The starting design was an 86-residue helical minibinder directed at the Borrelia virulent strain associated lipoprotein.

Target sequence: MKNNIILCMCVFLLLNSCTANHDTKPEIKKHVDKTKNEYINEIKNLIATTKESIDKRKLLQAKPVDQNLVNDKNNKKVFEIDKRAFDFINSFLTDDEFNKFSTIFHKTKLKSPGKVLNSIAILELNIEQVINHLDLKKETLDKANTSDLENIKNSLEKLFSIRNFFSTIIKRILLDHQNNENSIKLDDSKSETYFNTIYNQFNEKNKKVRNLKKTILSMPIPAL

Starting binder: SKKEREKMLKELLKFAEKVEKTLKKDPKEGEKLFQELYKKLHKHNKEIQKAVKNDPKAQEEFFKLMGELFKIYLVRHAIIKAKNAQ

Modelled complex:
């Protein structure tokens, strides 16, 4: 349906072009003048909230399984990547929405839905690596200079903005599946194209995520 | 070798499909098979990473495996929810 494609593009444009009328007066600059302690507290809050959310979601799949899943700092194991996609999607969908989302995978043995899941897992792995890095250094944040703390905070905000983009697109998939059911059910080629388009968008965002991670990990935070 | 890694991914996919099917019929037995699958994925983790890096056939099998693992987590989630509601 033409309307579903147009609506999907409009959502993407809103997410990418979130524009406001710009007044370039000095009042905007006062919003940038945060104290060092304010940056530290904001960073610590993001660390704590993210770790609590990750830990809570992992416990929802309770099983007598290797504790190393939770403690592996590198998190390069393939099976941890796929679980991260599940945990992410489950964190913001209702049970009904989640069941509907899962039917997309039952109808097809196509590779493109798996590519989308993998892109979600990569996002969450990179965020977890950033948060684990900062958590190890949280007691010495006060020894970093304010400019570096500001860069870390701004980069974290951009990371979480990208995370919100992913969740918005996942909800869009549900709506597109419901509204465009016959195209997806009847034509494997259209389903592959649809998910491959989403994969390309997620892959582009993940390039930015990797750059933001590199920026945060390169900031000098004294170990002591 | 390249072909051995591709075969490994196909075998992992078949085992994952068995885990999903078994979980739906017999959650206790399915959970045992899931623990075996988990051990297999851990054991082969480096070989899986090598296989998907530059081999399009392995990448396709890997992405299918990702979809099947997602289905397994869905079934396990439903089982856990059903137990908590009792």
């Amino acid at each position: 349906m033409k309307n579903n494609i147009i609506l999907c593009m409009c959502v993407f444009l809103l997410l990418n072009s979130c524009t406001a009328n710009h007044d370039t007066k000095p009042e905007i600059k006062k919003h940038v003048d945060k104290t060092k302690n304010e940056y530290i507290n904001e960073i610590k809050n993001l660390i704590a909230t993210t770790k609590e959310s990750i830990d809570k979601r992992k416990l929802l799949q309770a099983k007598p399984v290797d504790q190393n899943l939770v403690n592996d700092k590198n998190n390069k194991k393939v099976f941890e990547i796929d679980k991260r996609a599940f945990d992410f999607i489950n964190s913001f969908l209702t049970d009904d929405e989640f069941n509907k989302f899962s039917t997309i995978f039952h109808k097809t043995k196509l590779k493109s839905p798996g590519k989308v899941l993998n892109s979600i897992a990569i996002l969450e792995l990179n965020i977890e690596q950033v948060i684990n890095h900062l958590d190890l250094k949280k007691e010495t944040l006060d020894k970093a200079n304010t400019s570096d703390l500001e860069n870390i905070k701004n980069s974290l905000e951009k990371l979480f903005s990208i995370r919100n983009f992913f969740s918005t697109i996942i909800k869009r998939i549900l709506l597109d599946h419901q509204n465009n059911e016959n195209s997806i059910k009847l034509d494997d080629s259209k389903s592959e194209t649809y998910f491959n388009t989403i994969y390309n968008q997620f892959n582009e965002k993940n390039k930015k995520v990797r750059n933001l991670k590199k920026t945060i990990l390169s900031m000098p935070i004294p170990a002591l | 070798s390249k072909k051995e890694r591709e075969k490994m991914l196909k075998e992992l996919l078949k085992f994952a499909e068995k885990v999903e099917k078994t979980l739906k019929k017999d959650p206790k037995e399915g959970e045992k098979l899931f623990q075996e699958l988990y051990k297999k994925l851990h054991k082969h983790n480096k070989e899986i990473q090598k296989a998907v890096k530059n081999d399009p056939k392995a990448q396709e099998e890997f992405f299918k495996l990702m979809g099947e693992l997602f289905k397994i987590y869905l079934v396990r989630h439903a089982i856990i929810k059903a137990k908590n509601a009792q």

All structures and binding outcomes were computed by a structure prediction model, not measured. On binder helix 2, Y38, L41 and H42 gathered around target F79, while I48 and Q49 met target V78. On helix 3, binder F70 lay among target F86, I89, F101, F105 and L117, and binder Y73, L74 and H77 also touched target F86. Binder E60 and K81 formed flanking salt bridges with target K111 and D95, respectively.

## Candidate 1

The first edits were F63Y and L74W. Binder F63 had rested against target K111, G114, K115 and N118, and binder L74 against target F86, F98 and S102. Predicted binding was stronger, and both edits were carried forward. The new residues retained those contacts, and binder W74 added a hydrogen bond to target N99. Tryptophan's broad ring and NH donor may suit this partly aromatic, partly polar patch, though neither edit was tested alone.

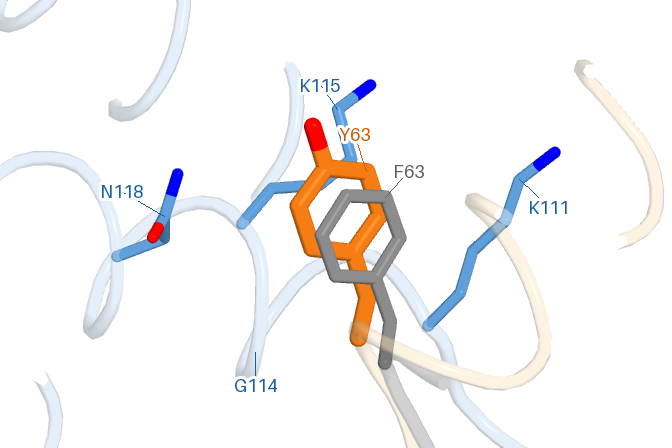
F63Y, with the old side chain gray, the new one orange, and target K111, G114, K115 and N118 blue. Here and below, any dashes link polar atoms that lie close in one sampled model; the text follows the consensus of the predictions, so the two can differ.

## Candidate 2

Y63H replaced the new tyrosine, and K64M a lysine touching target K109 and K111. Predicted binding was weaker than for the best design so far. Binder H63 lost target N118, and binder M64 only grazed target K109, so either loss could have contributed.

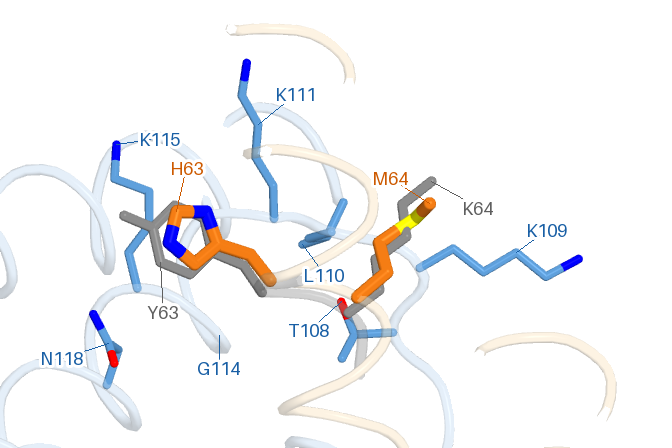
Y63H and K64M beside target K109, K111, G114, K115 and N118.

## Candidate 3

E60D shortened a side chain touching target K111, while K71L replaced a lysine that contacted target F105 and hydrogen-bonded to its backbone. The pair strengthened predicted binding and was kept. Binder D60 made a salt bridge with target K111, and binder L71 lay against target F105 and H106. A nonpolar side chain plausibly suited these rings, although the charge pairing may also have helped.

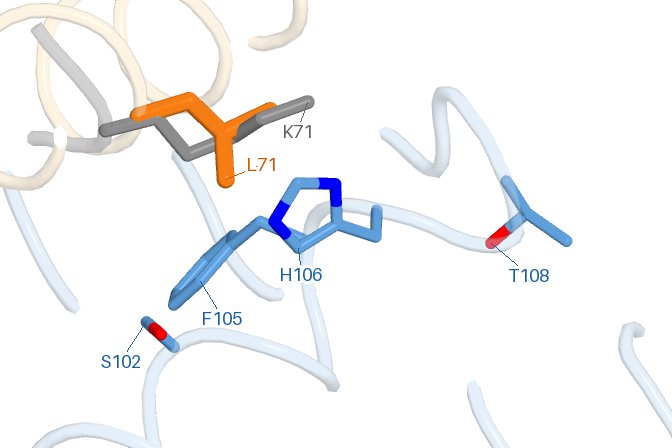
K71L near target S102, F105, H106 and T108.

## Candidate 4

This candidate combined F70Q and K81L. Binder F70 had filled the hydrophobic pocket around target F86 and F105, and binder K81 had paired with target D95. Predicted binding became far weaker, and no reliable bound arrangement emerged. Putting a polar amide among nonpolar residues was probably costly, but the loss of the lysine's charge could also have mattered.

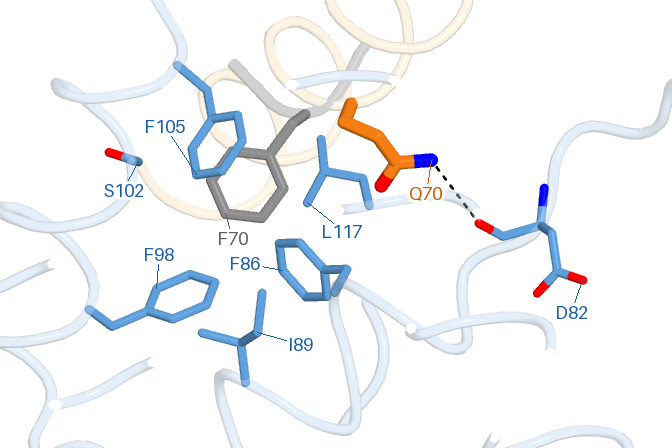
F70Q among target F86, I89, F98, F105 and L117.

## Candidate 5

Y73L, W74N and R76F came together. Binder Y73 had touched target D82, K83 and F86; binder W74 had met target F98 and hydrogen-bonded to N99 and S102; binder R76 had grazed target A62. The result was much weaker predicted binding, with the binder's placement uncertain. Removing two large rings may have left the target's aromatic surface poorly covered.

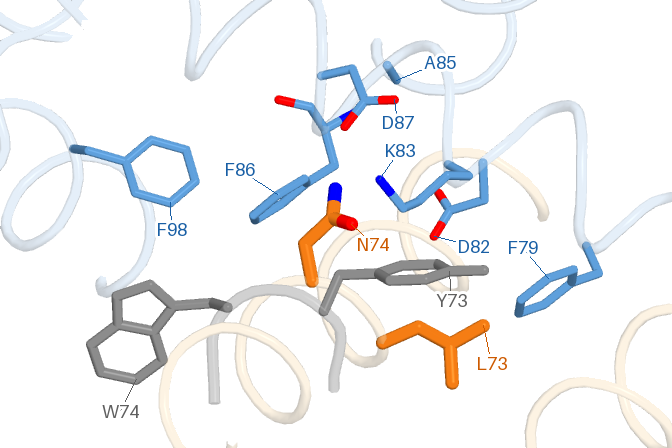
W74N and Y73L, overlaid on the earlier design's pose, near target D82, K83, F86 and F98.

## Candidate 6

The edits were Y38W, H42I and D60E. Binder Y38 had contacted target V65, L69 and F79, binder H42 had touched target L69 and hydrogen-bonded to K77, and binder D60 had paired with target K111. Predicted binding weakened. Binder W38 lost target V65, and binder I42 touched only target N75. Because the salt bridge survived and helix 3 gained contacts, the helix 2 edits seemed the likelier cause.

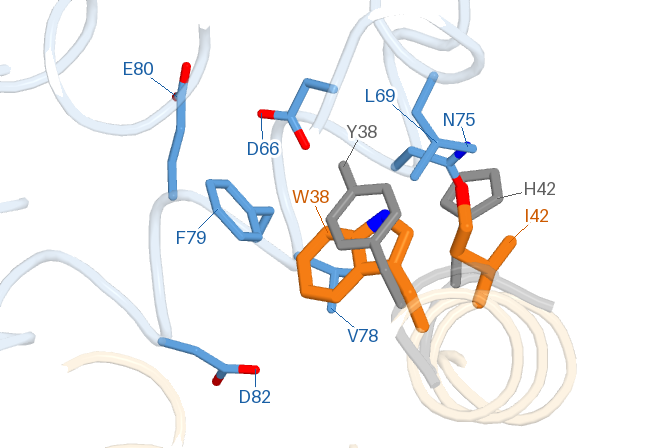
Y38W and H42I beside target L69, N75, V78 and F79.

## Candidate 7

E31D shortened a residue that skimmed target P64, and L69I reshaped one resting on target D82. Predicted binding was far weaker, and the complex could not be modelled with confidence. Isoleucine branches close to the backbone and may have fitted the helix less well, but the earlier contacts did not explain so large an effect.

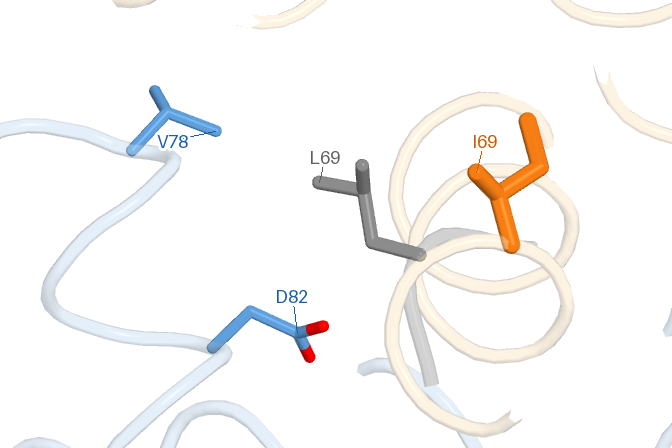
L69I, superimposed on the earlier design's pose, with target V78 and D82.

## Candidate 8

L69V, Y73N and K81F altered the leucine on target D82, the tyrosine spanning target D82, K83 and F86, and the lysine paired with target D95. Together they greatly weakened predicted binding. Binder V69 kept its contact, but binder N73 reached only target F86, and binder F81 found no consistent partner. Reduced coverage and the missing salt bridge were both plausible causes.

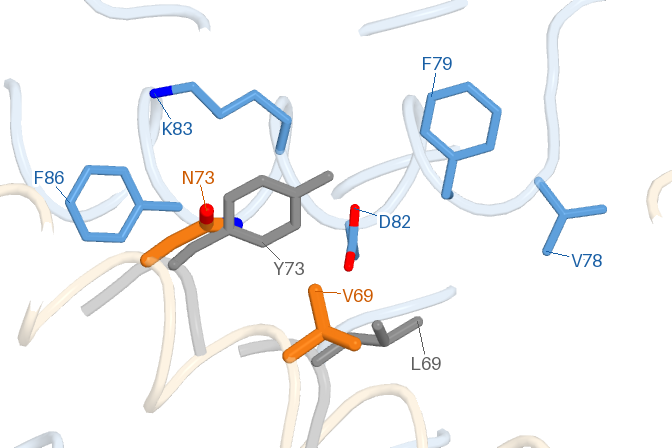
Y73N and L69V facing target D82, K83 and F86.

## Candidate 9

D60E lengthened the partner of target K111, while Y63N replaced the ring lying across target K111, G114, K115 and N118. Much weaker predicted binding followed, without a dependable placement. Since glutamate had formed the salt bridge in other designs, losing the ring was the more likely problem.

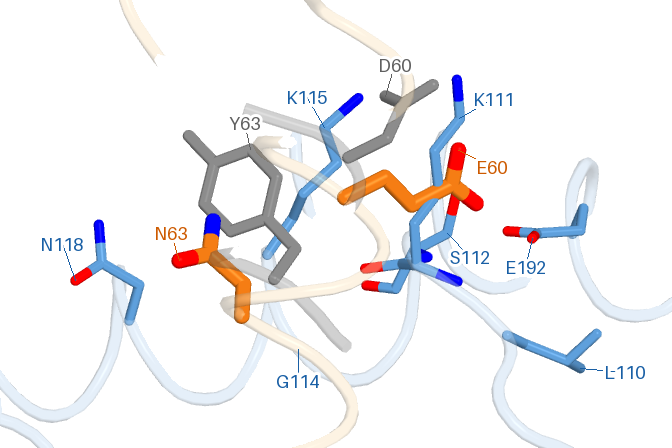
Y63N and D60E, laid over the earlier design's pose, near target K111, G114, K115 and N118.

## Candidate 10

Y38W, F70L and Y73V changed binder rings that had touched, respectively, the target's F79 region, its hydrophobic pocket, and its D82, K83 and F86. Predicted binding was far weaker. The binder shifted: its L70 stayed in the pocket but missed target I89, its W38 moved to target L60, D82 and K83, and its M66, L69 and V73 were no longer on target D82. The smaller side chains may have failed to hold helix 3 in register.

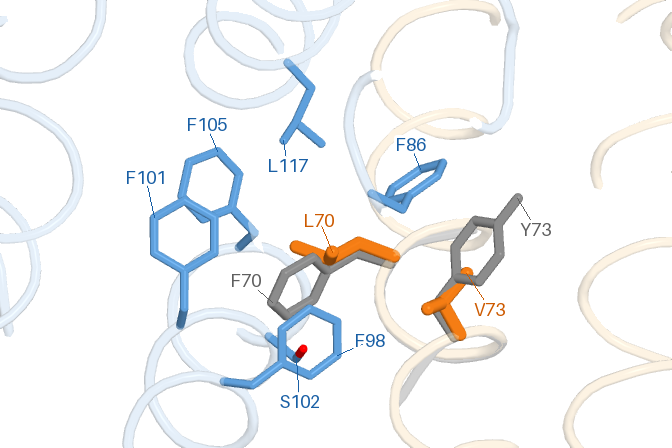
F70L and Y73V, with the old binder overlaid on the new pose, among target F86, F98, F101 and F105.

## Candidate 11

This candidate carried Q35Y, L69Y and W74S. Binder Q35 had hydrogen-bonded to the backbone of target P64, binder L69 had met target D82, and binder W74 had engaged target F98, N99 and S102. Predicted binding weakened sharply. In a shifted pose, binder Y35 had no lasting contact, Y69 and S74 only brushed the target, and binder L71 lost target F105. Lost hydrogen bonds and looser packing probably both contributed.

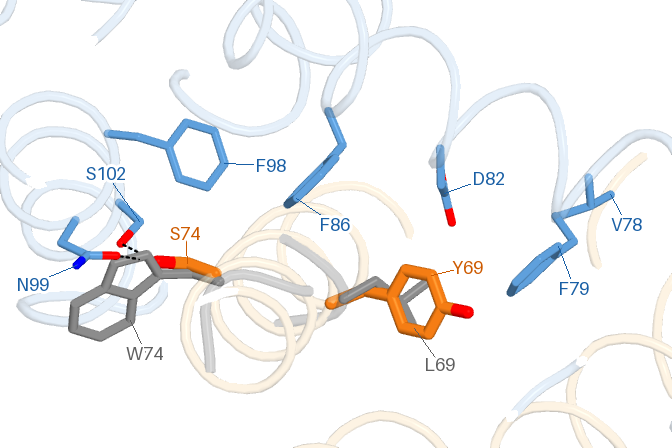
W74S and L69Y near target D82, F86, F98, N99 and S102.

## Candidate 12

Y63D replaced the tyrosine spanning target K111 to N118, and L69V the leucine on target D82. Predicted binding was much weaker. Binder V69 held its contact, whereas binder D63 touched only target K111 and K115, and binder M66 also lost target N118. A negative charge beside these lysines apparently could not substitute for a ring over target G114, though the valine may have shared responsibility.

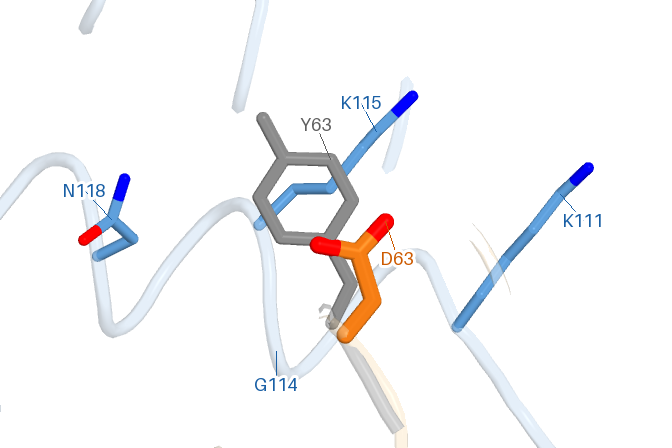
Y63D beside target K111, G114, K115 and N118.

## Candidate 13

The edits were E17M, L41F and N45D. Binder E17, on helix 1, had lacked a regular partner, while binder L41 and N45 had touched target F79 and K77, respectively. Predicted binding was stronger, making this the best design so far. Binder M17 reached target T108, binder F41 spanned target V78 and F79, and binder D45 met target V78. Binder L71 gained contact with target S102, which lost its hydrogen bond to binder W74. Broader nonpolar contact may explain the gain, but no edit was isolated.

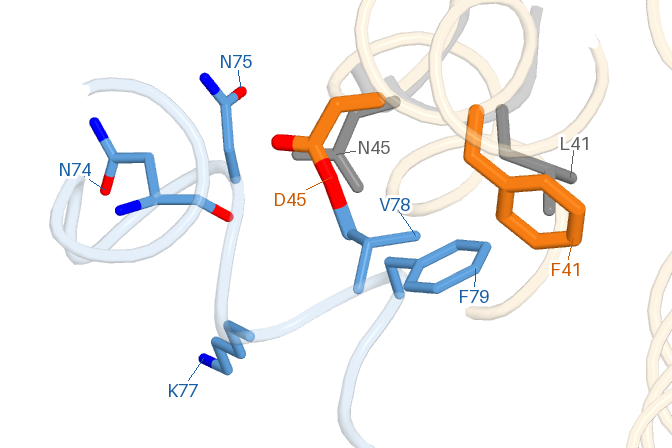
N45D and L41F alongside target K77, V78 and F79.

## Candidate 14

I48V trimmed a side chain on target V78, and I80P replaced one in faint contact with target L60. This pair made predicted binding far weaker and left the bound geometry uncertain. Proline lacks the backbone NH used in helical hydrogen bonding and may have distorted helix 3, while valine offered less packing surface.

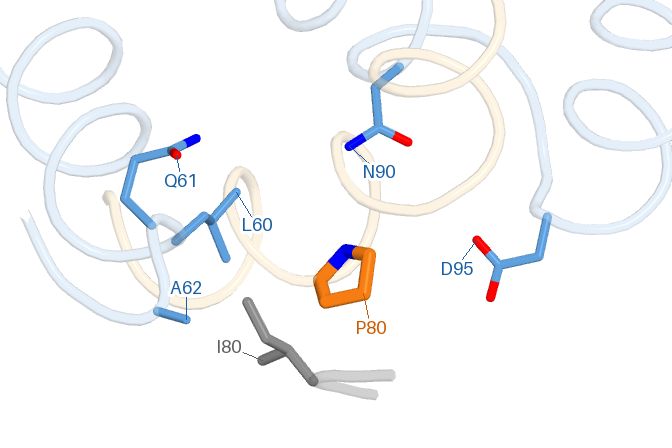
I80P, placed on the earlier design's pose, near target L60, Q61 and A62.

## Candidate 15

Q49D changed a residue touching target V78, and L65R one with no persistent target contact. Predicted binding was much weaker, and no trustworthy complex resulted. The contacts offered little explanation, although a charge beside the target valine, or arginine disturbing the binder's own packing, could have been unfavorable.

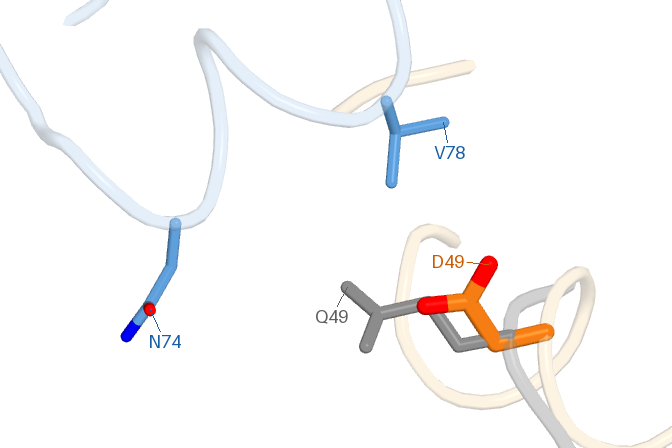
Q49D, overlaid on the earlier design's pose, beside target N74 and V78.

## The final design and the target's preferences

Candidate 13 was the best overall. It carried E17M, L41F, N45D, E60D, F63Y, K71L and L74W, with a confidently modelled interface and far stronger predicted binding than the start.

Final binder: SKKEREKMLKELLKFAMKVEKTLKKDPKEGEKLFQELYKKFHKHDKEIQKAVKNDPKAQDEFYKLMGELFLIYWVRHAIIKAKNAQ

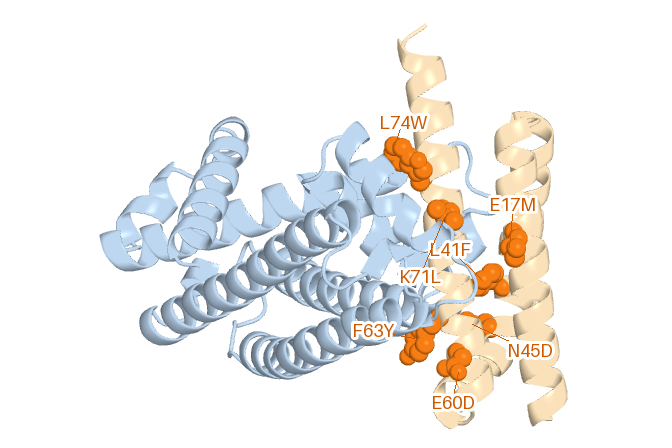
The final complex, with the target pale blue, the binder pale orange, and side chains that differ from the start as orange spheres.

The predictions favored an aromatic face on binder helix 3: F70 in the hydrophobic pocket, Y73 across target D82, K83 and F86, binder W74 beside target F98 and N99, and binder Y63 over target G114. Around these rings, they favored leucines at binder positions 69 and 71, an acid at 60 facing target K111, and a lysine at 81 facing target D95. On helix 2, the preferred design covered target V78 and F79 with binder Y38, F41 and I48, and kept a hydrogen-bonding histidine at binder position 42.

Because edits always came in groups, these preferences remained inferences. The predictions argued against shrinking the helix 3 rings, replacing binder L69 even with a similar residue, removing the charge of binder K81, or introducing proline into the binding helix.